# Swapping residues in a nanobody against Bifidobacterium RelE

The target is RelE from Bifidobacterium, the toxin half of an addiction module. RelE toxins are known for cutting messenger RNA on the ribosome. The binder is a nanobody, a single antibody domain that reaches its target mainly through three loops, CDR1 to CDR3. Residues are numbered sequentially along each chain as shown, not by an antibody scheme.

Target sequence: MNSELRRIAFTPEYLQDLKRLKKKHVDVHAIDAAVRAIMQRETSLLATKYRDHALGGQWRGFRELHISGDWLLIYCINDDALTLVLTRTGSHDRLLSSRVDARTIRGYRRL

Starting nanobody: QVQLQESGGGLVQAGGSLRLSCVASGRTVSELMTVWFRQAPGKERKFVAAIYDERTSYAESVKGRFTISRDNAKNTVHLQMNSLKPEDTAVYYCHSYIVSEAEEYWGKGTQVTVSS

Folding the sequences together gives this model.
Amino acid sequence: MNSELRRIAFTPEYLQDLKRLKKKHVDVHAIDAAVRAIMQRETSLLATKYRDHALGGQWRGFRELHISGDWLLIYCINDDALTLVLTRTGSHDRLLSSRVDARTIRGYRRL
Amino acid sequence: QVQLQESGGGLVQAGGSLRLSCVASGRTVSELMTVWFRQAPGKERKFVAAIYDERTSYAESVKGRFTISRDNAKNTVHLQMNSLKPEDTAVYYCHSYIVSEAEEYWGKGTQVTVSS
Repeated sequence: MNSELRRIAFTPEYLQDLKRLKKKHVDVHAIDAAVRAIMQRETSLLATKYRDHALGGQWRGFRELHISGDWLLIYCINDDALTLVLTRTGSHDRLLSSRVDARTIRGYRRL
Repeated sequence: QVQLQESGGGLVQAGGSLRLSCVASGRTVSELMTVWFRQAPGKERKFVAAIYDERTSYAESVKGRFTISRDNAKNTVHLQMNSLKPEDTAVYYCHSYIVSEAEEYWGKGTQVTVSS
């Protein structure tokens, strides 16, 4: 894994998640600080404030962190492109329900 | 519609200093995650320094020589480059993200050339 990420990409689902959060009047600016911590490899801040960790199972290769409370950011790093892929954001139940299928999750990695 | 405009590049002898500026319009620099990248001819674009809130980070190759800072009154991010080396020769780009809007912006770049 390269420590020198060059860019950020956004999945279409991340865009829809943002629209939903804004419609609910969530203050989405909190995402900015979390993403900066990822880009700058602030390992201690990620582990403590954001409780960042790798996901398993069908989400293998993705990580999640907690913006606050039940509000998650799911992301992965595309090592070949040195790109941080912001994949999904929202409540745990919406993002990690048992109904999310593996084909949908695999599609996120093609960015 | 954020616009970023770099300035302050030029030709300098090794050991010298330059101060780059990135002026933002359309948004306050305090709302932005701002990153300096550089690209030498034929090379990949590489991270140099970043600033967010009151935190800064630097590539290992520039630590102790470069300082990134923000001037909110002038809506500008600066990169102070001291003890310059020929290896610092590159086009320097100011780059900003607004991830809560899924937006990113690049400046046009400013050339820094360090002669031996």

No measured affinities support the outcomes below: they and the structures are computed, and whether any of these designs really binds is unknown.

In the starting model, CDR3 did much of the work. The binder's V99 sat among the target's F10, I31, D32, V35 and L86, and its backbone hydrogen-bonded to Y14. Beside it, S100 made backbone hydrogen bonds to K22 and D32, E101 formed a salt bridge with K22, A102 lay against F10 and Y14, and Y97 touched I8. From CDR1, M33 met R36 and M39. From CDR2, Y52 leaned on R36 while D53 paired with its charge. The framework residue E44 formed a salt bridge with R6.

Each step below swapped two binder residues in the template, meaning the best-ranked design so far.

## Step 1: S100D/E101S

Here's the takeaway for S100D/E101S: predicted binding deteriorated. Both residues are in CDR3. In the template, S100 made backbone hydrogen bonds to the target's K22 and D32 and rested on V28, while E101 held K22 through a salt bridge. The variant gave no reliable placement for either new residue. A likely reason is charge: the pair took an acid away from the residue facing K22 and put one where the binder met the acidic D32. The template stayed as it was.

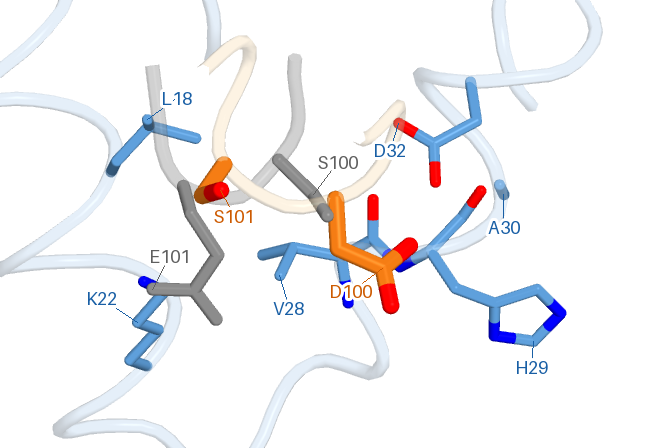
Close-up of S100D/E101S laid onto the earlier design's pose, with the old side chains gray, the new ones orange and target residues, including K22, V28 and D32, blue. Only one of the repeated predictions is pictured each time, with dashes for its possible hydrogen bonds; the text follows the consensus of the predictions, so the two can differ.

## Step 2: R55Y/V99I

For the R55Y/V99I variant, the interface with the target was predicted to bind far better. In CDR2, R55 had made no lasting contact; Y55 hydrogen-bonded to the backbone of the target's L5 and lay against L5 and M39. In CDR3, I99 touched I8 and V35, giving up V99's wider set of neighbors and its backbone bond to Y14. Elsewhere, the binder's E54 gained a backbone hydrogen bond to Q40, S57 a hydrogen bond to E4, and K63 a salt bridge with E4. Tyrosine can combine aromatic contact with a hydrogen bond, which may have helped, but the two swaps were not separated. Both went into the new template.

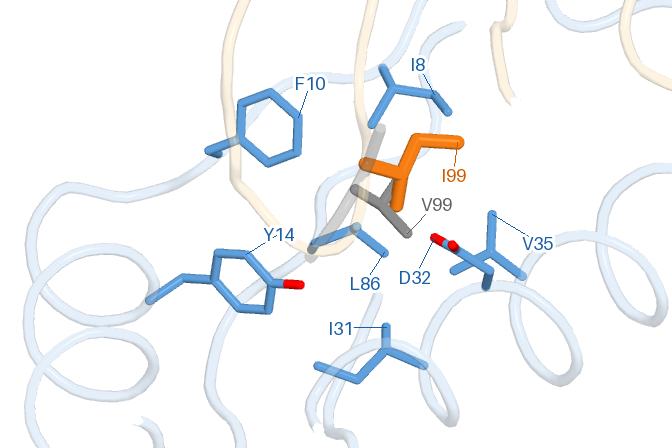
Close-up of V99I, with target residues I8, F10, Y14, V35 and L86 among those drawn.

## Step 3: D53E/S57I

Owing to D53E/S57I, the predicted complex weakened greatly. Both positions are in CDR2. D53 had paired with the target's R36, and S57 had hydrogen-bonded to E4. Neither replacement settled into a dependable position. Glutamate kept the negative charge of D53 on a longer side chain, whereas isoleucine had no polar group with which to replace the serine's hydrogen bond. That loss is a plausible part of the drop, though the share of each swap is unknown. The template was kept.

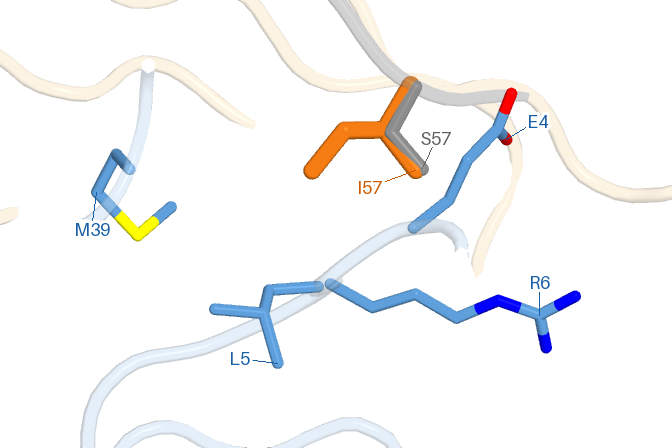
Close-up of S57I laid onto the earlier design's pose, with target residues E4, L5, R6 and M39 drawn.

## Step 4: Y97N/I99M

Swapped into the template, the Y97N/I99M change was predicted to impair binding to the target severely. In CDR3, Y97 had covered the target's R7, I8 and F10, and I99 had touched I8 and V35. The model could not place N97 or M99 with any certainty. Asparagine is smaller, polar and not aromatic, so it probably made a poor substitute for tyrosine beside I8 and F10. Methionine stayed hydrophobic, and its own effect cannot be read from this pair. The template did not change.

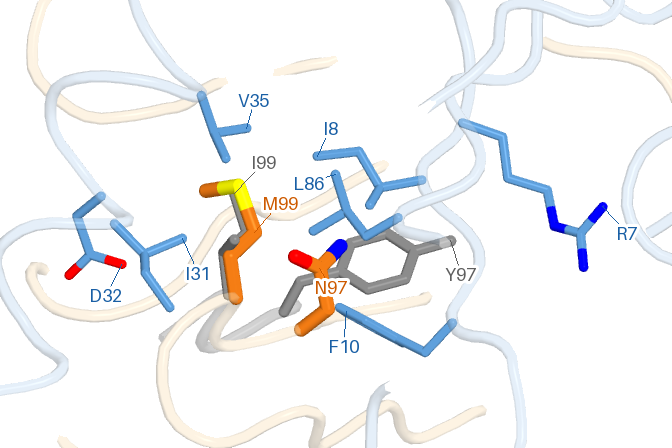
Close-up of Y97N/I99M, with target residues R7, I8, F10, V35 and L86 among those drawn.

## Step 5: Y55L/Y97W

The binder bearing Y55L/Y97W was predicted to stick to the target far worse than the template. Y55, in CDR2, had hydrogen-bonded to the backbone of the target's L5 and rested on L5 and M39. Y97, in CDR3, had covered R7, I8 and F10. Both new side chains lacked a trustworthy pose. Leucine could still offer a hydrophobic surface but could not make the tyrosine's hydrogen bond, which may explain some of the loss. Tryptophan kept an aromatic ring at 97, in a bulkier form. Neither swap was carried forward.

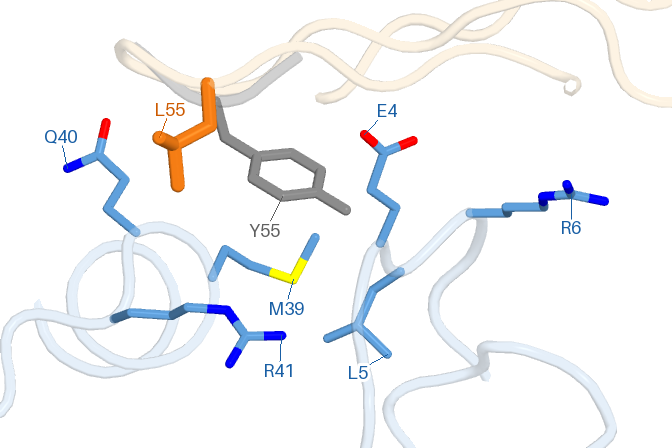
Close-up of Y55L laid onto the earlier design's pose, with target residues E4, L5, M39 and Q40 among those drawn.

## Step 6: M33L/I99V

Predicted binding to the target under M33L/I99V was strongly impaired. In CDR1, M33 had touched the target's I8 and M39; L33 kept only I8. In CDR3, V99 lost I8 but kept V35, added L86 and regained the backbone hydrogen bond to Y14. The binder's Y52 also gained a hydrogen bond to the backbone of D32, while E54 lost its backbone bond to Q40. With contacts both won and lost, this picture does not explain so large a fall. The template stood.

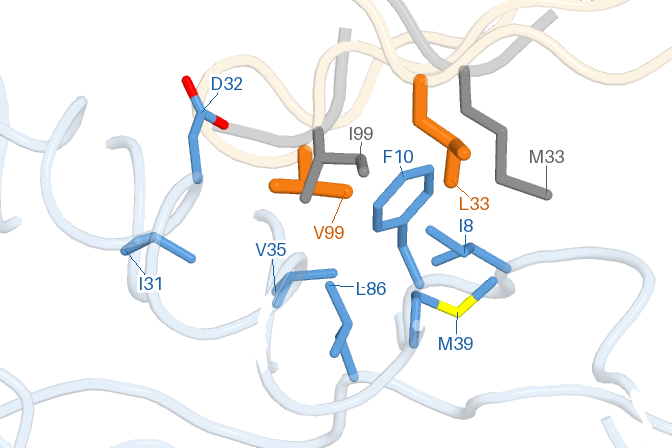
Close-up of M33L/I99V, with target residues I8, F10, V35, M39 and L86 among those drawn.

## Step 7: E101Q/A102E

Here's the takeaway for E101Q/A102E: predicted binding deteriorated sharply. These CDR3 neighbors had different jobs, E101 forming the salt bridge with the target's K22 and A102 resting on F10. Neither Q101 nor E102 could be positioned with confidence. The likely problem was charge in the wrong place: glutamine removed it opposite K22, and glutamate added it against a hydrophobic phenylalanine. The template was left alone.

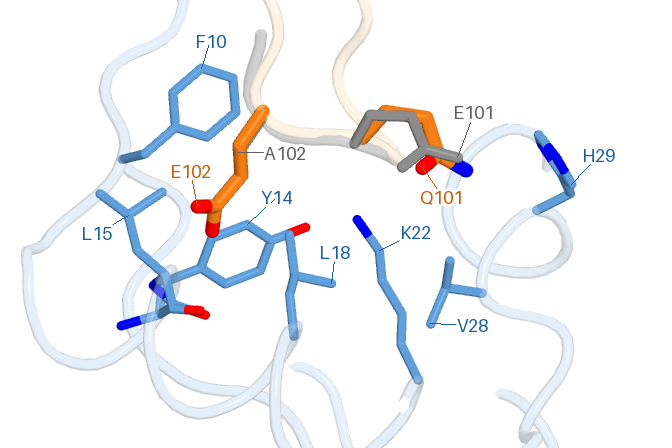
Close-up of E101Q/A102E laid onto the earlier design's pose, with target residues F10, Y14, L15 and K22 among those drawn.

## Step 8: M33F/S100I

For the M33F/S100I variant, the interface with the target was predicted to bind better. F33, in CDR1, kept M33's contacts with I8 and M39 and added R6 and R7. I100, in CDR3, rested on V28 and H29 and made a backbone hydrogen bond to K22, while S100's hydrogen bonds to H29 and D32 went. Around them, Y52 gained a hydrogen bond to D32, Y55 reached Q40 and I99 regained its backbone bond to Y14; E54 lost its bond to Q40 and S57 its bond to E4. Larger hydrophobic side chains may have covered more of the target, at the price of some polar contacts. Both swaps joined the template.

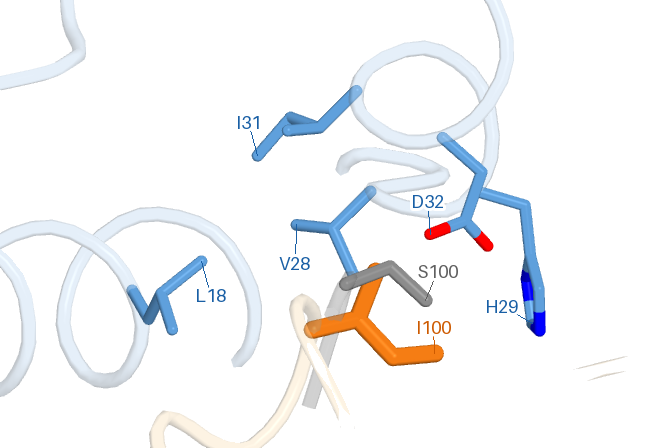
Close-up of S100I, with target residues L18, V28, H29, I31 and D32 drawn.

## Step 9: I99Y/E103S

Owing to I99Y/E103S, the predicted complex weakened greatly. In CDR3, I99 had lain against the target's I8, V35 and L86, with a backbone hydrogen bond to Y14, while E103 only grazed F10. The variant's model was too uncertain to show what either new residue touched. Tyrosine is larger than isoleucine and carries a polar hydroxyl, so it may have suited this hydrophobic spot poorly. The template remained in place.

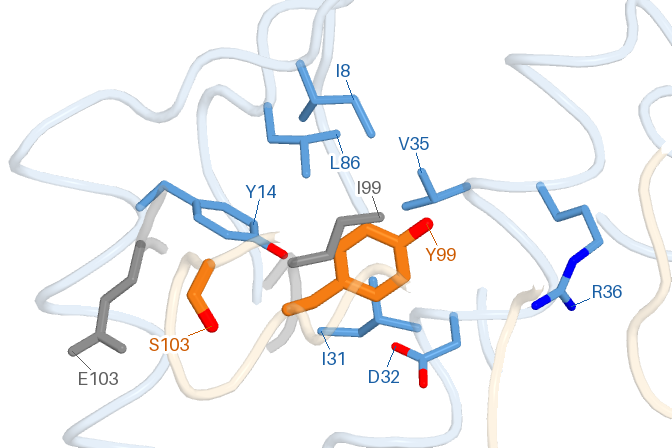
Close-up of I99Y/E103S, with target residues I8, Y14, I31, V35 and L86 among those drawn.

## Step 10: I99P/E101D

Swapped into the template, the I99P/E101D change was not predicted to alter binding to the target appreciably. In CDR3, P99 kept the backbone hydrogen bond to Y14 and the contacts with V35 and L86, losing only I8. D101 kept the salt bridge with K22. The small difference fits the chemistry: one hydrophobic residue replaced another, and one acid replaced another. With nothing gained, the template kept I99 and E101.

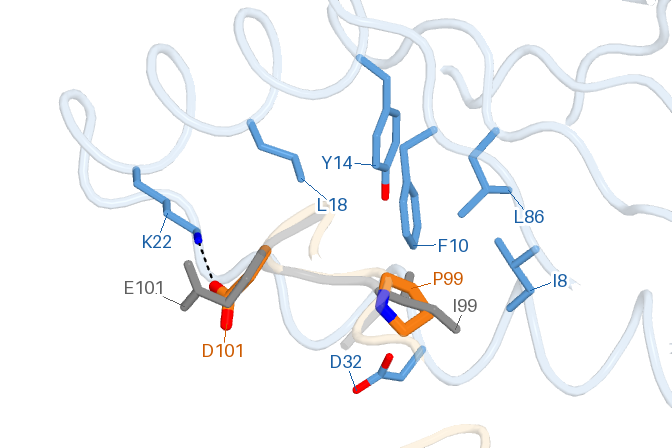
Close-up of I99P/E101D, with target residues I8, Y14, K22 and L86 among those drawn.

## Step 11: Y52E/Y58N

The binder bearing Y52E/Y58N was predicted to stick to the target far worse than the template. Both positions are in CDR2. Y52 had hydrogen-bonded to the target's D32 and spread over V35, R36 and M39; E52 kept only R36, now with a salt bridge. At 58, tyrosine and asparagine alike made just a marginal contact with E4. Nearby, D53 no longer rested on R36 and Y55 left M39, though I99 gained F10. Replacing an aromatic ring with an acid probably cost hydrophobic contact that the new salt bridge did not repay. The template carried on unchanged.

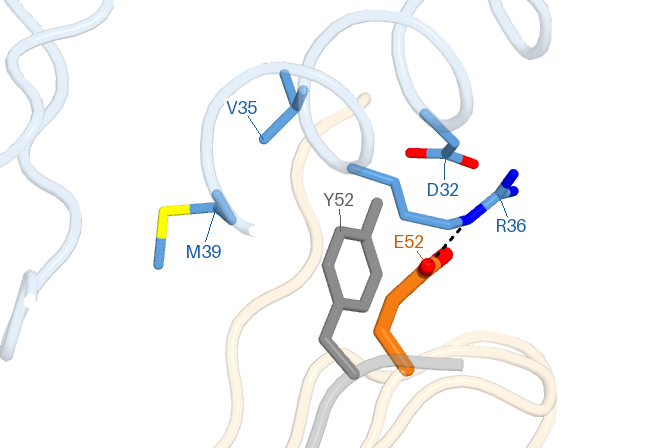
Close-up of Y52E, with target residues D32, V35, R36 and M39 drawn.

## Step 12: F33G/Y58W

Predicted binding to the target under F33G/Y58W was impaired. In CDR1, F33 had covered the target's R6, R7, I8 and M39; G33 held none of them. In CDR2, W58 lost even the faint touch Y58 had made on E4. The binder shifted on the target: F47 moved from R6 to E4, I99 reached I31 and E104 formed a salt bridge with R7, while D53 no longer rested on R36 and Y55 left M39. Glycine has no side chain to fill the space left by phenylalanine, a likely source of trouble. The template was retained.

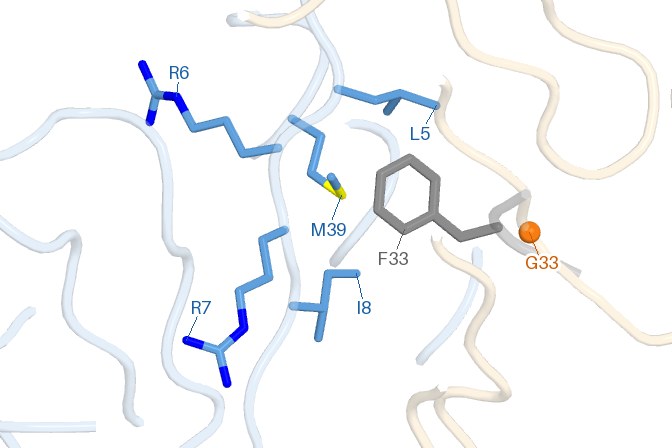
Close-up of F33G, with target residues L5, R6, R7, I8 and M39 drawn.

## Step 13: A102W/E103L

Here's the takeaway for A102W/E103L: predicted binding deteriorated sharply. In CDR3, A102 had nestled against the target's F10, Y14 and L15, and E103 had skimmed F10. No convincing pose emerged for W102 or L103. Tryptophan is far larger than alanine, so crowding at 102 is a reasonable suspicion, although leucine at 103 was never tried apart from it. The template was not updated.

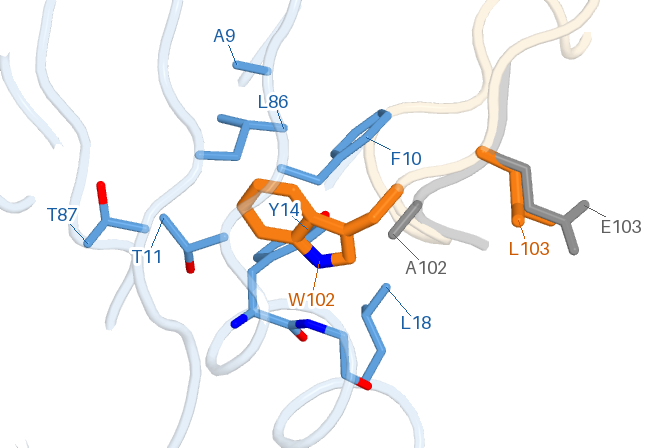
Close-up of A102W/E103L laid onto the earlier design's pose, with target residues F10, Y14, L15 and L86 among those drawn.

## Step 14: I100K/E101F

For the I100K/E101F variant, the interface with the target was predicted to bind far worse. In CDR3, I100 had made a backbone hydrogen bond to K22 and touched V28 and H29; K100 kept only H29. F101 brushed K22 and V28 where E101 had made a salt bridge. The binder shifted, Y55 left Q40, and I99 lost L86 and its backbone bond to Y14. Trading an acid for a neutral ring and adding a lysine left the binder with no negative partner for K22, a probable cause. The template held its place.

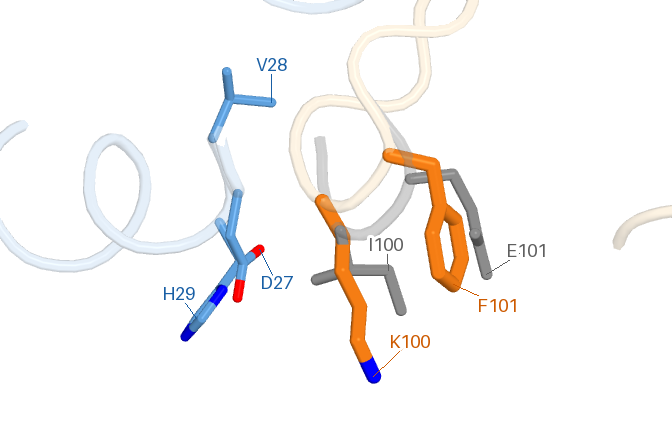
Close-up of I100K/E101F with the old binder laid onto the new pose, and target residues D27, V28 and H29 drawn.

## Step 15: Y55K/E101R

Owing to Y55K/E101R, the predicted complex weakened greatly. In CDR2, Y55 had hydrogen-bonded to the backbone of the target's L5 and rested on M39 and Q40; K55 lay against R36 instead. In CDR3, R101 made only loose contact with L15, L18 and K22, without the salt bridge. The pose moved, D53 no longer rested on R36, and E104 gained a salt bridge with R7. Both swaps brought positive charge to positive target residues, so repulsion may have contributed. The template was unaffected.

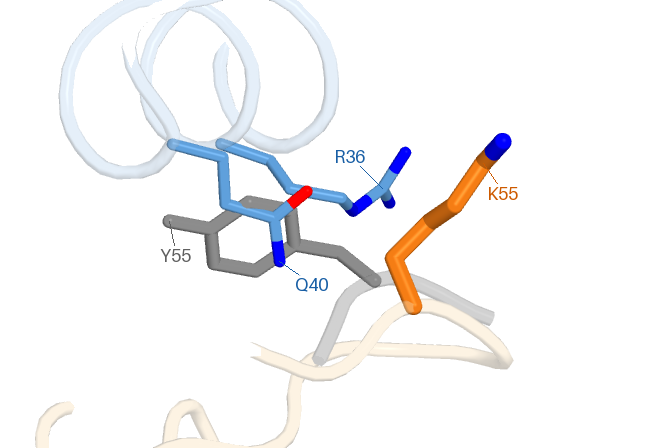
Close-up of Y55K with the old binder laid onto the new pose, and target residues R36 and Q40 drawn.

## Step 16: F33A/E101M

Swapped into the template, the F33A/E101M change was predicted to impair binding to the target severely. F33, in CDR1, had covered R6, R7, I8 and M39, and E101, in CDR3, had paired with K22. The positions of A33 and M101 were both left in doubt. Alanine offers much less surface than phenylalanine, and methionine has no charge for K22; either loss could have mattered, and the pair does not divide them. The template persisted.

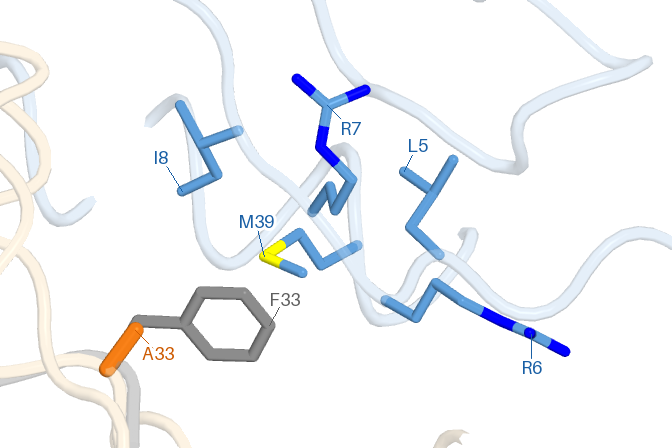
Close-up of F33A laid onto the earlier design's pose, with target residues L5, R6, R7, I8 and M39 drawn.

## Step 17: Y55F/E101F

The binder bearing Y55F/E101F was predicted to stick to the target far worse than the template. In CDR2, Y55 had hydrogen-bonded to the backbone of L5 and touched M39 and Q40. In CDR3, E101 had held K22. Neither phenylalanine was modelled dependably. At 55 the ring stayed but the hydroxyl went; at 101 the charge went. Each swap therefore removed a group needed for a polar contact, which probably hurt. The template was preserved.

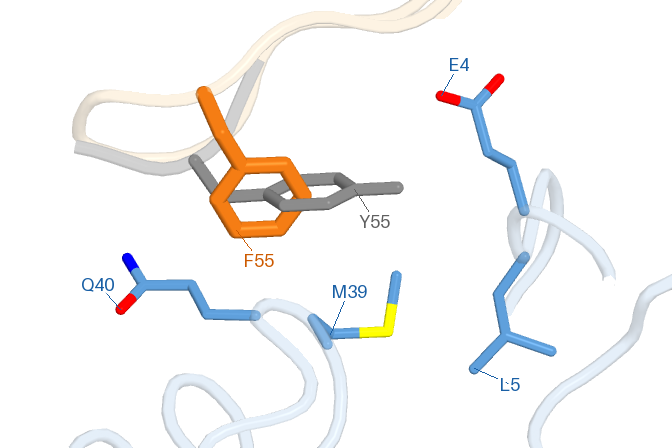
Close-up of Y55F, with target residues E4, L5, M39 and Q40 drawn.

## Step 18: F33Y/I98P

Predicted binding to the target under F33Y/I98P was strongly impaired. F33, in CDR1, had covered R6, R7, I8 and M39, while I98, in CDR3, had just met F10. The model gave no firm position for Y33 or P98. Tyrosine keeps the ring and adds a hydroxyl; proline is a more rigid residue. The contacts do not show which change did the damage. The template was untouched.

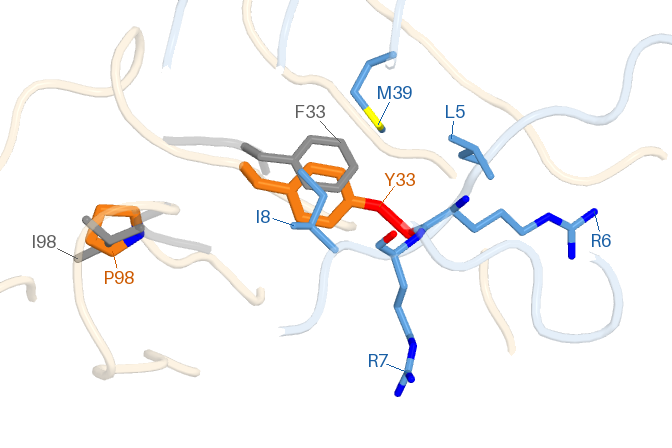
Close-up of F33Y/I98P, with target residues L5, R6, R7, I8 and M39 drawn.

## Step 19: S57N/E103S

Here's the takeaway for S57N/E103S: predicted binding improved. In CDR2, S57 had only rested on the target's E4; N57 kept that contact and added hydrogen bonds to the backbone of E4 and L5. In CDR3, S103 grazed F10 much as E103 had. Asparagine's polar amide suits such hydrogen bonding, so N57 is the likelier contributor, though the swaps came together. E103S had also been part of step 9, on the same template, so that earlier fall probably owed more to I99Y. Both swaps entered the template.

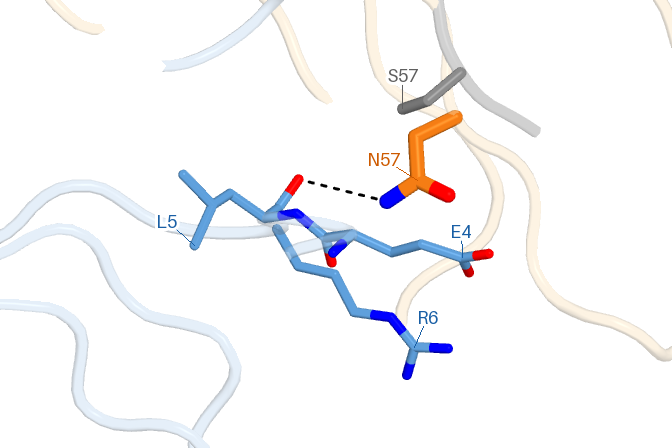
Close-up of S57N, with target residues E4, L5 and R6 drawn.

## The best design

The best design overall was the one from step 19, carrying M33F, R55Y, S57N, V99I, S100I and E103S. It was predicted to bind far better than the starting nanobody, with a confidently modelled interface.

Final nanobody: QVQLQESGGGLVQAGGSLRLSCVASGRTVSELFTVWFRQAPGKERKFVAAIYDEYTNYAESVKGRFTISRDNAKNTVHLQMNSLKPEDTAVYYCHSYIIIEASEYWGKGTQVTVSS

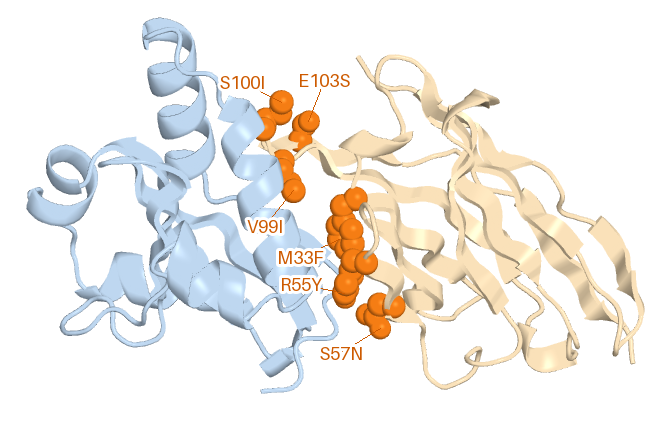
The whole final complex, with the target pale blue, the binder pale orange and the side chains that differ from the start shown as orange spheres.

## What this target wants from a binder

Every step changed two residues, so these lessons are what the predictions favor, not proven effects of single residues.

At the target's I8, R7 and M39, the predictions favor a large hydrophobic side chain at binder position 33. Phenylalanine was in the best design; leucine, glycine, alanine and tyrosine all appeared in weaker pairs. Tyrosine looks best kept at 97, against R7, I8 and F10, and at 52, over V35, R36 and M39. Asparagine and tryptophan at 97, and glutamate at 52, came with large losses.

Along the target's E4 and L5, the favored side chains can form hydrogen bonds: tyrosine at 55 and asparagine at 57. Leucine, phenylalanine and lysine at 55, and isoleucine at 57, all featured in losing pairs. Next to them, D53 is worth keeping for its salt bridge with R36, since even glutamate there was part of a heavy loss.

In CDR3, position 99 favors a compact hydrophobic residue near V35 and L86. Isoleucine served best and proline held level, while tyrosine looked unsuitable. Position 100 favors isoleucine beside V28 and H29 over aspartate or lysine. Position 101 needs an acid for K22: aspartate held level, but every neutral or positive replacement came with a loss. Position 102 should stay small, as alanine is, against F10, Y14 and L15.

The main things to avoid are positive charge facing K22 or R36, an acid pressed against F10, and bulk at 102. Position 103 remains open, because serine there appeared in both a losing and a winning pair.